Designing a nanobody against an acyl carrier protein

The target is an acyl carrier protein from unclassified Candidatus Omnitrophota, possibly a single domain of it: MTPNSALAVRESSKIKSDVRKLVAQIAKMDAGKVRESASIRDDLGIDSLAAMEILASIEKRLGIVIDEAKAFDVVTVEDLLDLVTQCLKKKKRL

The starting nanobody, numbered sequentially along its chain: QVQLVESGGGLVQVGGSLRLSCVVSGSIKRLSALGWYRQAPGKRREMVADITSSGDTYYAGSVKGRFTISRDNAKKTSYLQMNNVKPEDTGVYYCRLIRRDGYWGQGTQVTVSS

Predicted complex (target, then binder):
């Protein structure tokens, strides 16, 4: 693995950790309970308003725009992290 | 129409092992996160283990180090390897497909006897 690959992995891990903490803060729960396999609605109890707040906070903190249609397809924390990562890749190419 | 079918439950001695299987069938293009839950008599259903679509695993504290969740995406199957079982592991074990619609199996009984 090259030095650039190792740095990219650390940046991705940092971004994922930051997003999980943000989800935990808005959902008012311990960050350790925000596992990636969890359903945002059914396991974490995050309603539509809290979900919108989470998306807006992510957009603001990371300087990205999250497509509303793609956000609708998010079910798990893993889905959210994948979407955020995808949006960051698009931002870098601009 | 997605269906989850658990198998492999039964009677096991304390300290013994069992392997549970859950086959997902029906019209589904990609498996999402899969989980195993259990319910003892008179208690709420509790999470035992989850595995993400990418293979990351999570365990309840009571089973960590003894149970292992895995998946075989080609067979649309989730496995729960239960080692060193204890009386408190007795219960009905349910497979879960973690999607918007949410799907559960009908459950398989595990009974740990001394």
């Amino acid at each position: 693995m090259t030095p650039n690959s190792a740095l990219a992995v650390r940046e991705s891990s940092k971004i994922k950790s930051d997003v999980r903490k943000l989800v935990a803060q808005i959902a008012k729960m311990d960050a350790g309970k925000v596992r990636e396999s969890a359903s945002i609605r059914d396991d974490l109890g995050i309603d539509s308003l809290a979900a919108m707040e989470i998306l807006a906070s992510i957009e603001k903190r990371l300087g990205i725009v999250i497509d509303e249609a793609k956000a609708f397809d998010v079910v798990t924390v893993e889905d959210l992290l994948d979407l955020v990562t995808q949006c960051l890749k698009k931002k870098k190419r601009l | 129409q997605v269906q989850l079918v658990e198998s492999g439950g039964g009677l096991v001695q304390v300290g013994g092992s069992l392997r549970l299987s859950c086959v997902v069938s029906g019209s589904i293009k990609r498996l999402s996160a899969l989980g195993w839950y259990r319910q003892a008599p008179g208690k709420r259903r509790e999470m035992v283990a989850d595995i993400t679509s990418s293979g990351d695993t999570y365990y309840a504290g009571s089973v960590k180090g003894r149970f292992t969740i895995s998946r075989d995406n080609a067979k649309k199957t989730s496995y729960l390897q239960m080692n060193n079982v204890k009386p408190e592991d007795t219960g009905v074990y349910y497979c879960r497909l973690i999607r918007r619609d949410g799907y559960w199996g009908q459950g398989t009984q595990v009974t740990v006897s001394s």

All structures and outcomes here are computed by a prediction model rather than measured, and real binding may differ.

1. Q: The binder's Y58, in CDR2, lies against target R35 and E36 and hydrogen-bonds to the E36 backbone. What does Y58N do? A: It ranks lower than the starting design, which remains the current lead. The model cannot place this mutant reliably. Asparagine is probably too short to replace the ring's packing and its hydroxyl's bond.

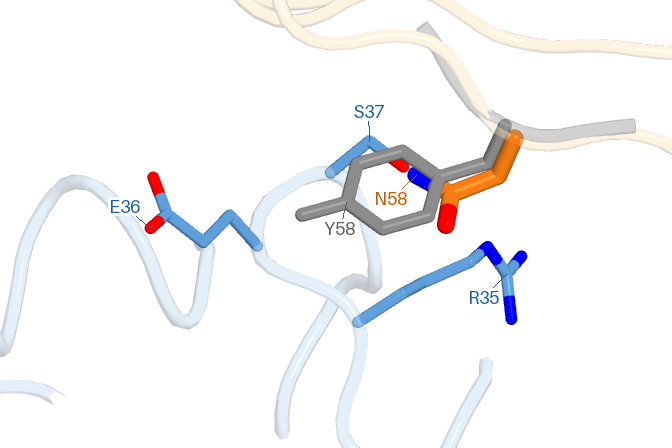
Y58N beside target R35, E36 and S37, with the old side chain gray, the new one orange and target residues blue, as in all close-ups. Here and below, any dashes link polar atoms that lie close in one sampled model; some don't hold up in repeat predictions, and the text doesn't count them.

2. Q: Binder D56, in CDR2, sits near another negative charge, target E36. How does D56F fare? A: It is expected to hurt, and its position on the target is uncertain. Phenylalanine removes the like charge, but an oily ring may suit this polar spot poorly.

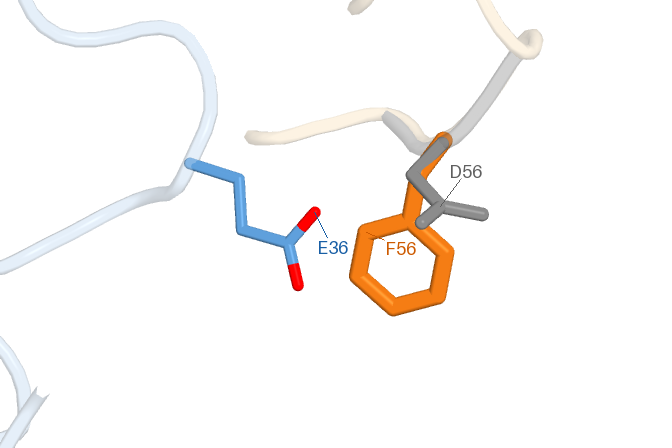
D56F near target E36.

3. Q: What about D56S, which puts a small, neutral side chain in place of that aspartate near target E36? A: Predicted binding is reduced, again without a dependable structure. Removing the apparent repulsion is evidently not enough, and the contacts do not say why.

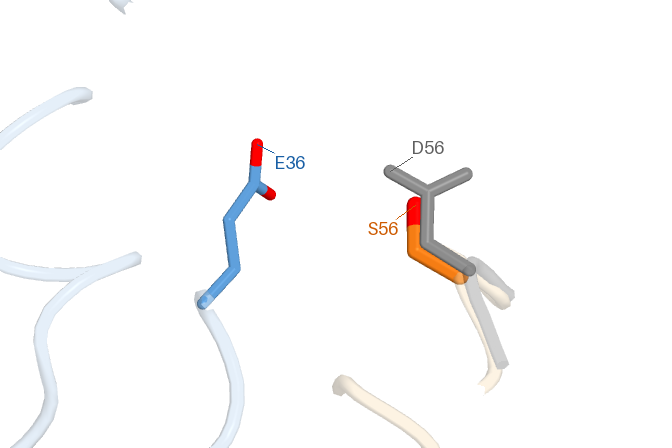
D56S near target E36.

4. Q: In CDR3, binder R100 hydrogen-bonds to the backbone of target F72 and rests on V75. What follows from R100N? A: Predicted binding is essentially unchanged, so the current lead stays. Asparagine loses the F72 bond but touches target R41 and V75. Binder R30 gains a salt bridge to target D79, and binder D101 a backbone hydrogen bond to target D42, which may offset the loss.

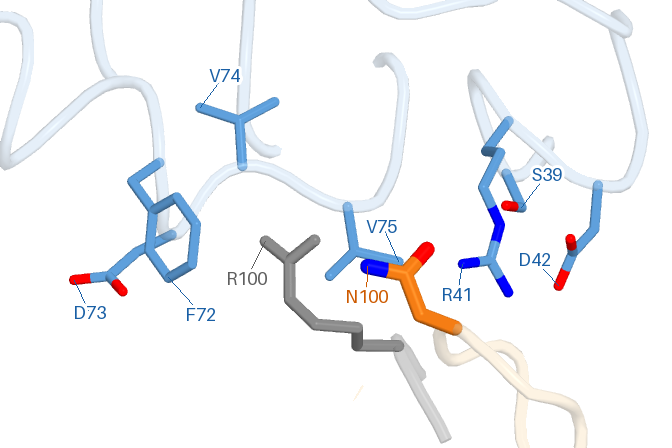
R100N among target residues including R41, F72 and V75.

5. Q: Binder T52, in CDR2, nestles against target E36 and S37. What happens with T52K? A: The mutant ranks far lower, and no convincing complex emerges. Lysine could in principle pair with E36, but there is probably too little room for it.

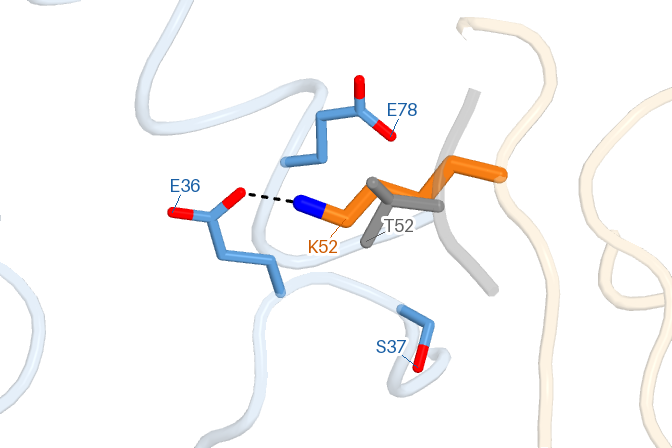
T52K with target E36, S37 and E78.

6. Q: Binder S54, in CDR2, hydrogen-bonds to target E78 through backbone and side chain, while Y58 covers target R35 and E36. How does S54K+Y58R compare? A: It underperforms badly in silico, with no trustworthy placement. Lysine gives up the serine hydroxyl, and arginine brings positive charge toward R35. Either mutation could be responsible.

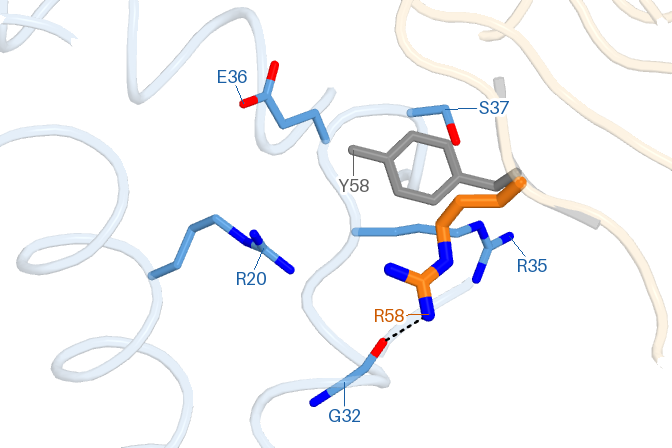
Y58R near target residues including R35, E36 and S37.

7. Q: What does T52I do to the binder threonine that meets target E36 and S37? A: It is predicted to bind far more weakly, in no well-defined orientation. Isoleucine keeps the branching but adds bulk and drops the hydroxyl, likely a poor match for a snug, polar site.

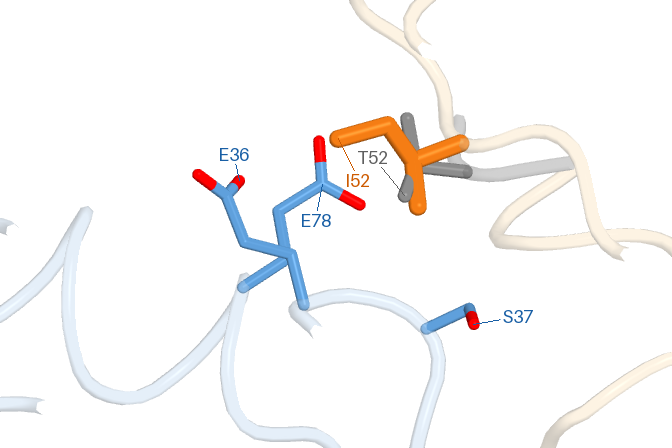
T52I with target E36, S37 and E78.

8. Q: D56K reverses the binder's negative charge beside target E36. What is the effect? A: It ranks about level with the current lead and is not kept. Lysine forms a salt bridge with E36, and binder Y58 now touches target S37. However, the binder's framework Y37 loses its hydrogen bond to target R35, and R100 leaves target V75. Gains and losses may cancel. Both charged residues beat the neutral ones tried here, though the contacts do not explain that.

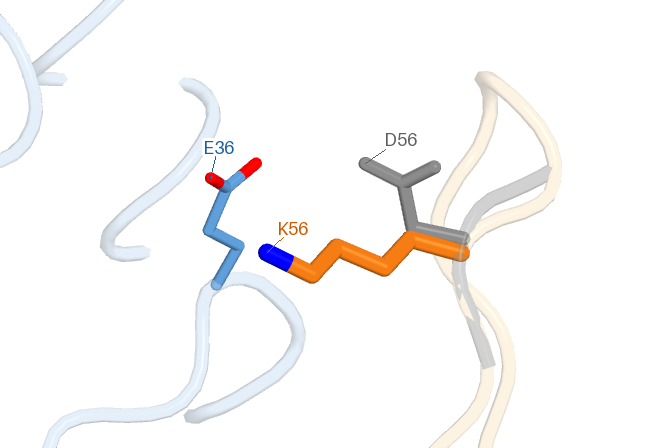
D56K near target E36.

9. Q: Binder I98, in CDR3, leans on target S39. How does I98R perform? A: Predicted binding hardly changes, and isoleucine stays. Arginine forms a salt bridge with target D43, bonds to the S37 backbone and touches T76, but also nears the positive R35. Binder Y37 and M47 lose their R35 contacts, and Y58 shifts from packing on target E36 to S37. The new attractions seem to be paid for by that disturbance.

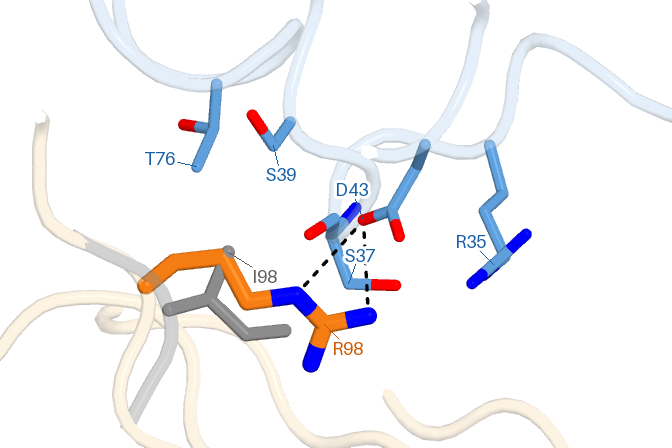
I98R with target R35, S37, S39, D43 and T76.

10. Q: Binder A33, in CDR1, sits against target S37. What comes of A33T? A: It is expected to hurt greatly, and the model settles on no clear arrangement. The gap by S37 may hold little more than a methyl group.

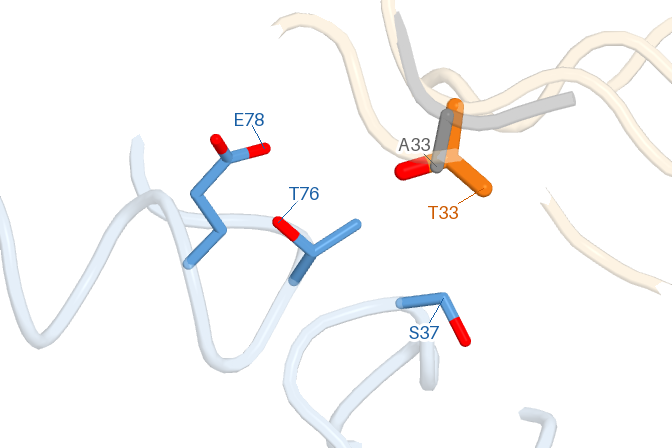
A33T with target S37, T76 and E78.

11. Q: How does T52R fare, replacing the binder threonine against target E36 and S37? A: It ranks far lower and cannot be positioned with confidence. As with lysine, the cost of a long side chain probably outweighs any attraction to nearby acids.

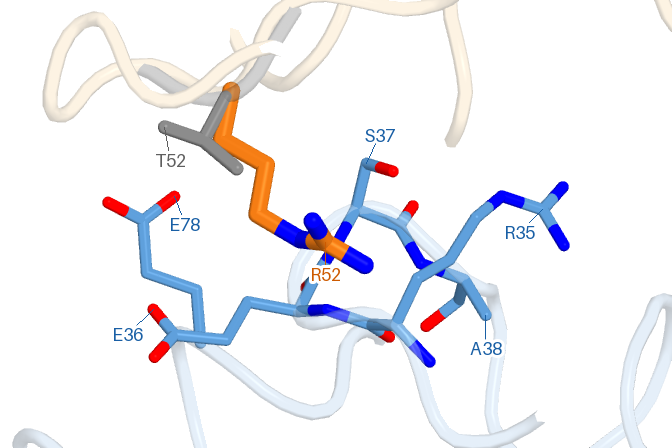
T52R laid onto the earlier design's pose, near target residues including E36, S37 and E78.

12. Q: Binder D50, in CDR2, packs against target R35 and S37, with a salt bridge to the first and a hydrogen bond to the second. Binder R99, in CDR3, only grazes target D42 and V75. What does D50A+R99Y do? A: Predicted binding is sharply reduced, and the complex is left unresolved. Alanine can make neither of the aspartate's polar bonds, a plausible cause, but the tyrosine may contribute too.

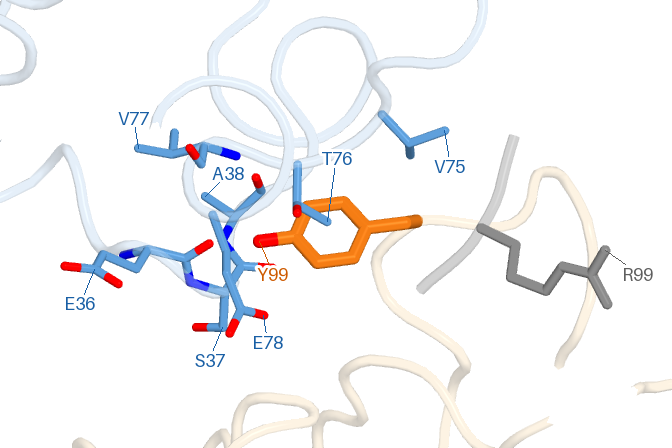
R99Y laid onto the earlier design's pose, near target residues including V75, T76 and E78.

13. Q: Binder S53, in CDR2, bonds to target E78 through backbone and side chain. Binder R96, in CDR3, forms a salt bridge with target D43 while lying near the positive R35. What about S53K+R96L? A: The pair underperforms severely in silico, yielding no reliable geometry. Leucine cannot pair with D43, and lysine may crowd the approach to E78. Their effects cannot be separated.

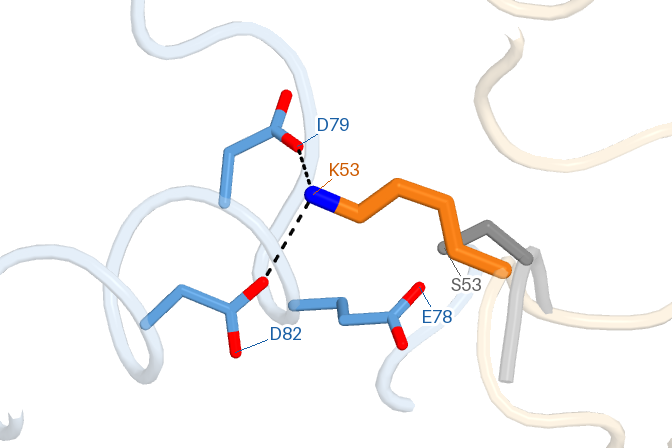
S53K near target E78, D79 and D82.

14. Q: T52V swaps a hydroxyl for a methyl where the binder meets target E36 and S37. How does it compare? A: The mutant is predicted to bind much more weakly, and its placement is doubtful. Valine is nearly threonine's size, which suggests that this site needs polarity as well as compactness.

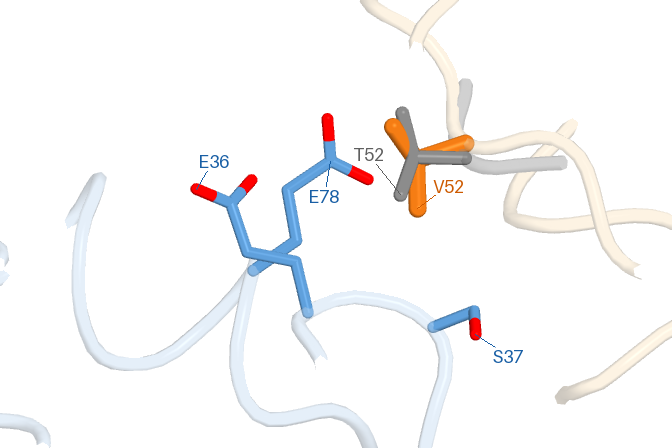
T52V with target E36, S37 and E78.

15. Q: Binder S53 bonds twice to target E78, and binder I98 touches target S39. What results from S53A+I98V? A: Predicted binding is improved, and this mutant becomes the current lead. Alanine keeps the backbone bond to E78, while valine contacts both S39 and target T76. Binder Y58 gains contact with target S37, and Y37 loses its bond to target R35. Smaller side chains may let the loops seat better, though neither mutation can be credited alone.

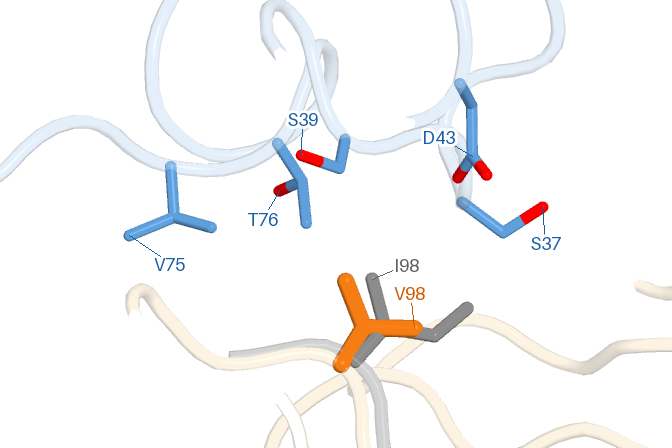
I98V among target residues including S39 and T76.

16. Q: On this new background, binder T52 still lies against target E36 and S37. What does T52S do? A: It outperforms the current lead in silico and replaces it. Serine keeps both contacts, and binder S54 gains a hydrogen bond to E36, although M47 leaves target R35 and Y58 leaves S37. Shedding a methyl while keeping the hydroxyl probably eases a tight, polar fit, consistent with every other substitution here.

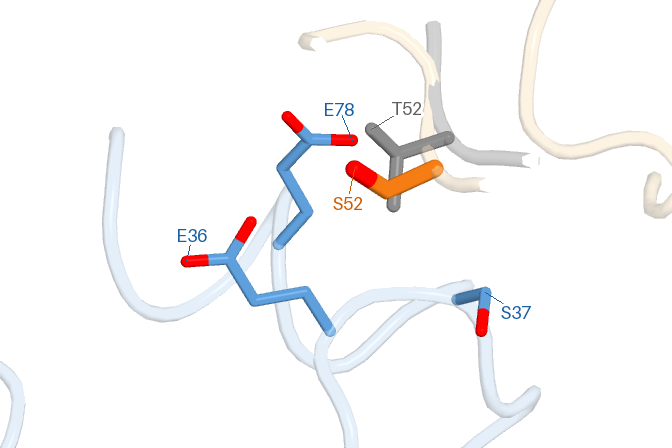
T52S with target E36, S37 and E78.

17. Q: Binder R99 now merely brushes target V75. What is the effect of R99G? A: It is expected to help, and joins the current lead. Glycine makes only marginal contact with target D42 and V75, so the contacts offer little explanation. It may allow CDR3 a more comfortable shape.

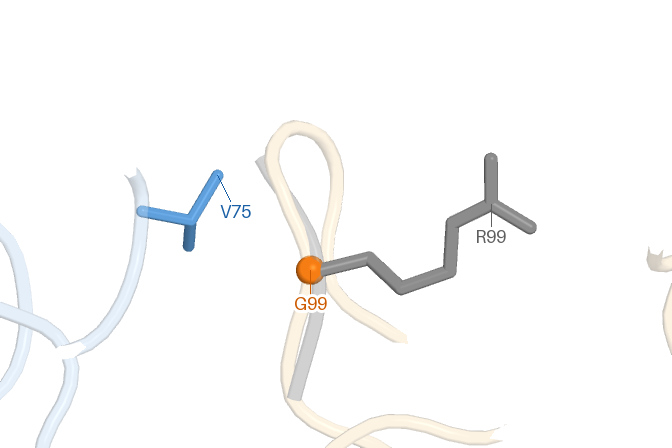
R99G near target V75.

18. Q: Binder R96 pairs with target D43 close to R35, and binder V98 rests on target S39 and T76. How does R96Y+V98N fare? A: It ranks far below the current lead, with no credible binding mode. Tyrosine forfeits the salt bridge, and asparagine replaces a compact nonpolar contact. Either change may matter.

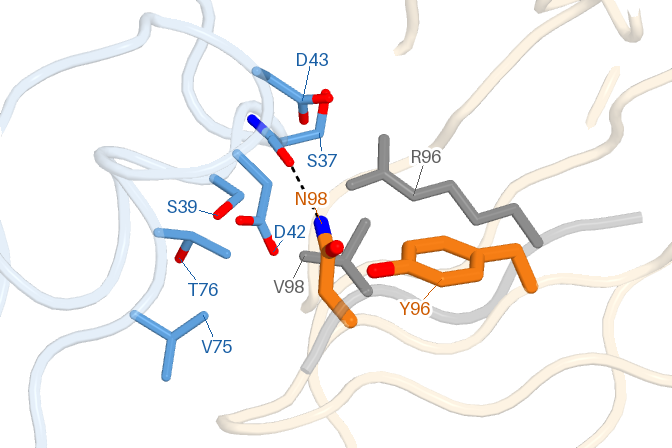
R96Y+V98N among target residues including S39, D43 and T76.

19. Q: Binder D50 engages target R35 and S37, and binder R96 pairs with target D43 near R35. What happens with D50E+R96K, which preserves both charges? A: Predicted binding is greatly reduced, so the current lead stands. Both salt bridges and the S37 hydrogen bond survive, but the longer glutamate stops packing on R35 and comes close to the negative D43. That repulsion may be to blame, although lysine's shorter reach could also count.

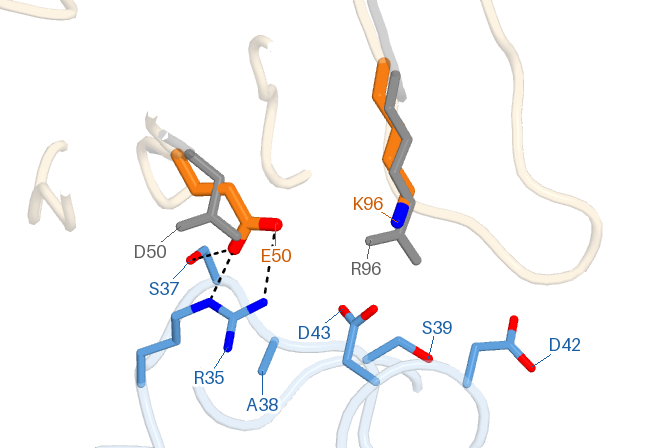
D50E+R96K among target residues including R35, S37 and D43.

The best design overall carries T52S+S53A+V98 in place of I98, together with R99G. It ranks far higher than the start and has a confidently predicted interface: QVQLVESGGGLVQVGGSLRLSCVVSGSIKRLSALGWYRQAPGKRREMVADISASGDTYYAGSVKGRFTISRDNAKKTSYLQMNNVKPEDTGVYYCRLVGRDGYWGQGTQVTVSS

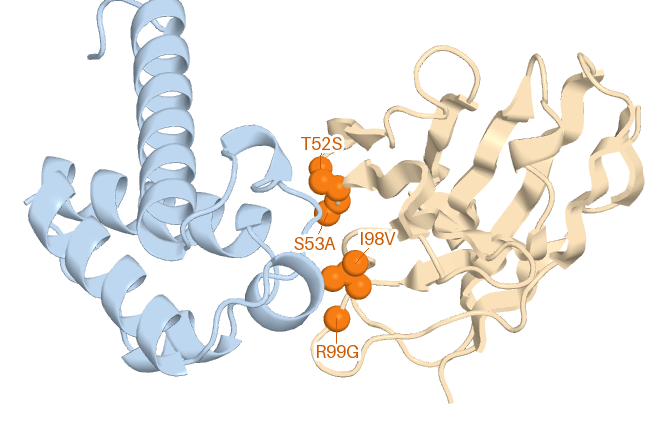
The whole final complex, with the target pale blue, the binder pale orange and side chains that differ from the start as orange spheres.

The predictions favor a binder that fits closely around the target's R35, E36 and S37 loop. On the binder, that means a tiny alanine at 33, a small hydroxyl-bearing serine at 52, an aspartate at 50 to engage target R35 and S37, and a tyrosine at 58 to cover R35 and bond to the E36 backbone. Binder A53 and S54 hold target E78, through both backbones and the serine hydroxyl.

In CDR3, the favored residues are arginine at 96 for target D43, a compact valine at 98 against target S39 and T76, and glycine at 99. The support for D50, A53, S54, R96 and V98 comes from contacts and paired mutations, so their individual roles are less certain. Position 100 accepts arginine or asparagine, and position 56 aspartate or lysine.

The predictions disfavor added bulk at 33 or 52, loss of the hydroxyl at 52, asparagine at 58, and phenylalanine or serine at 56. Every pair that altered D50 or R96 fares much worse, and the mutants that add a salt bridge only break even.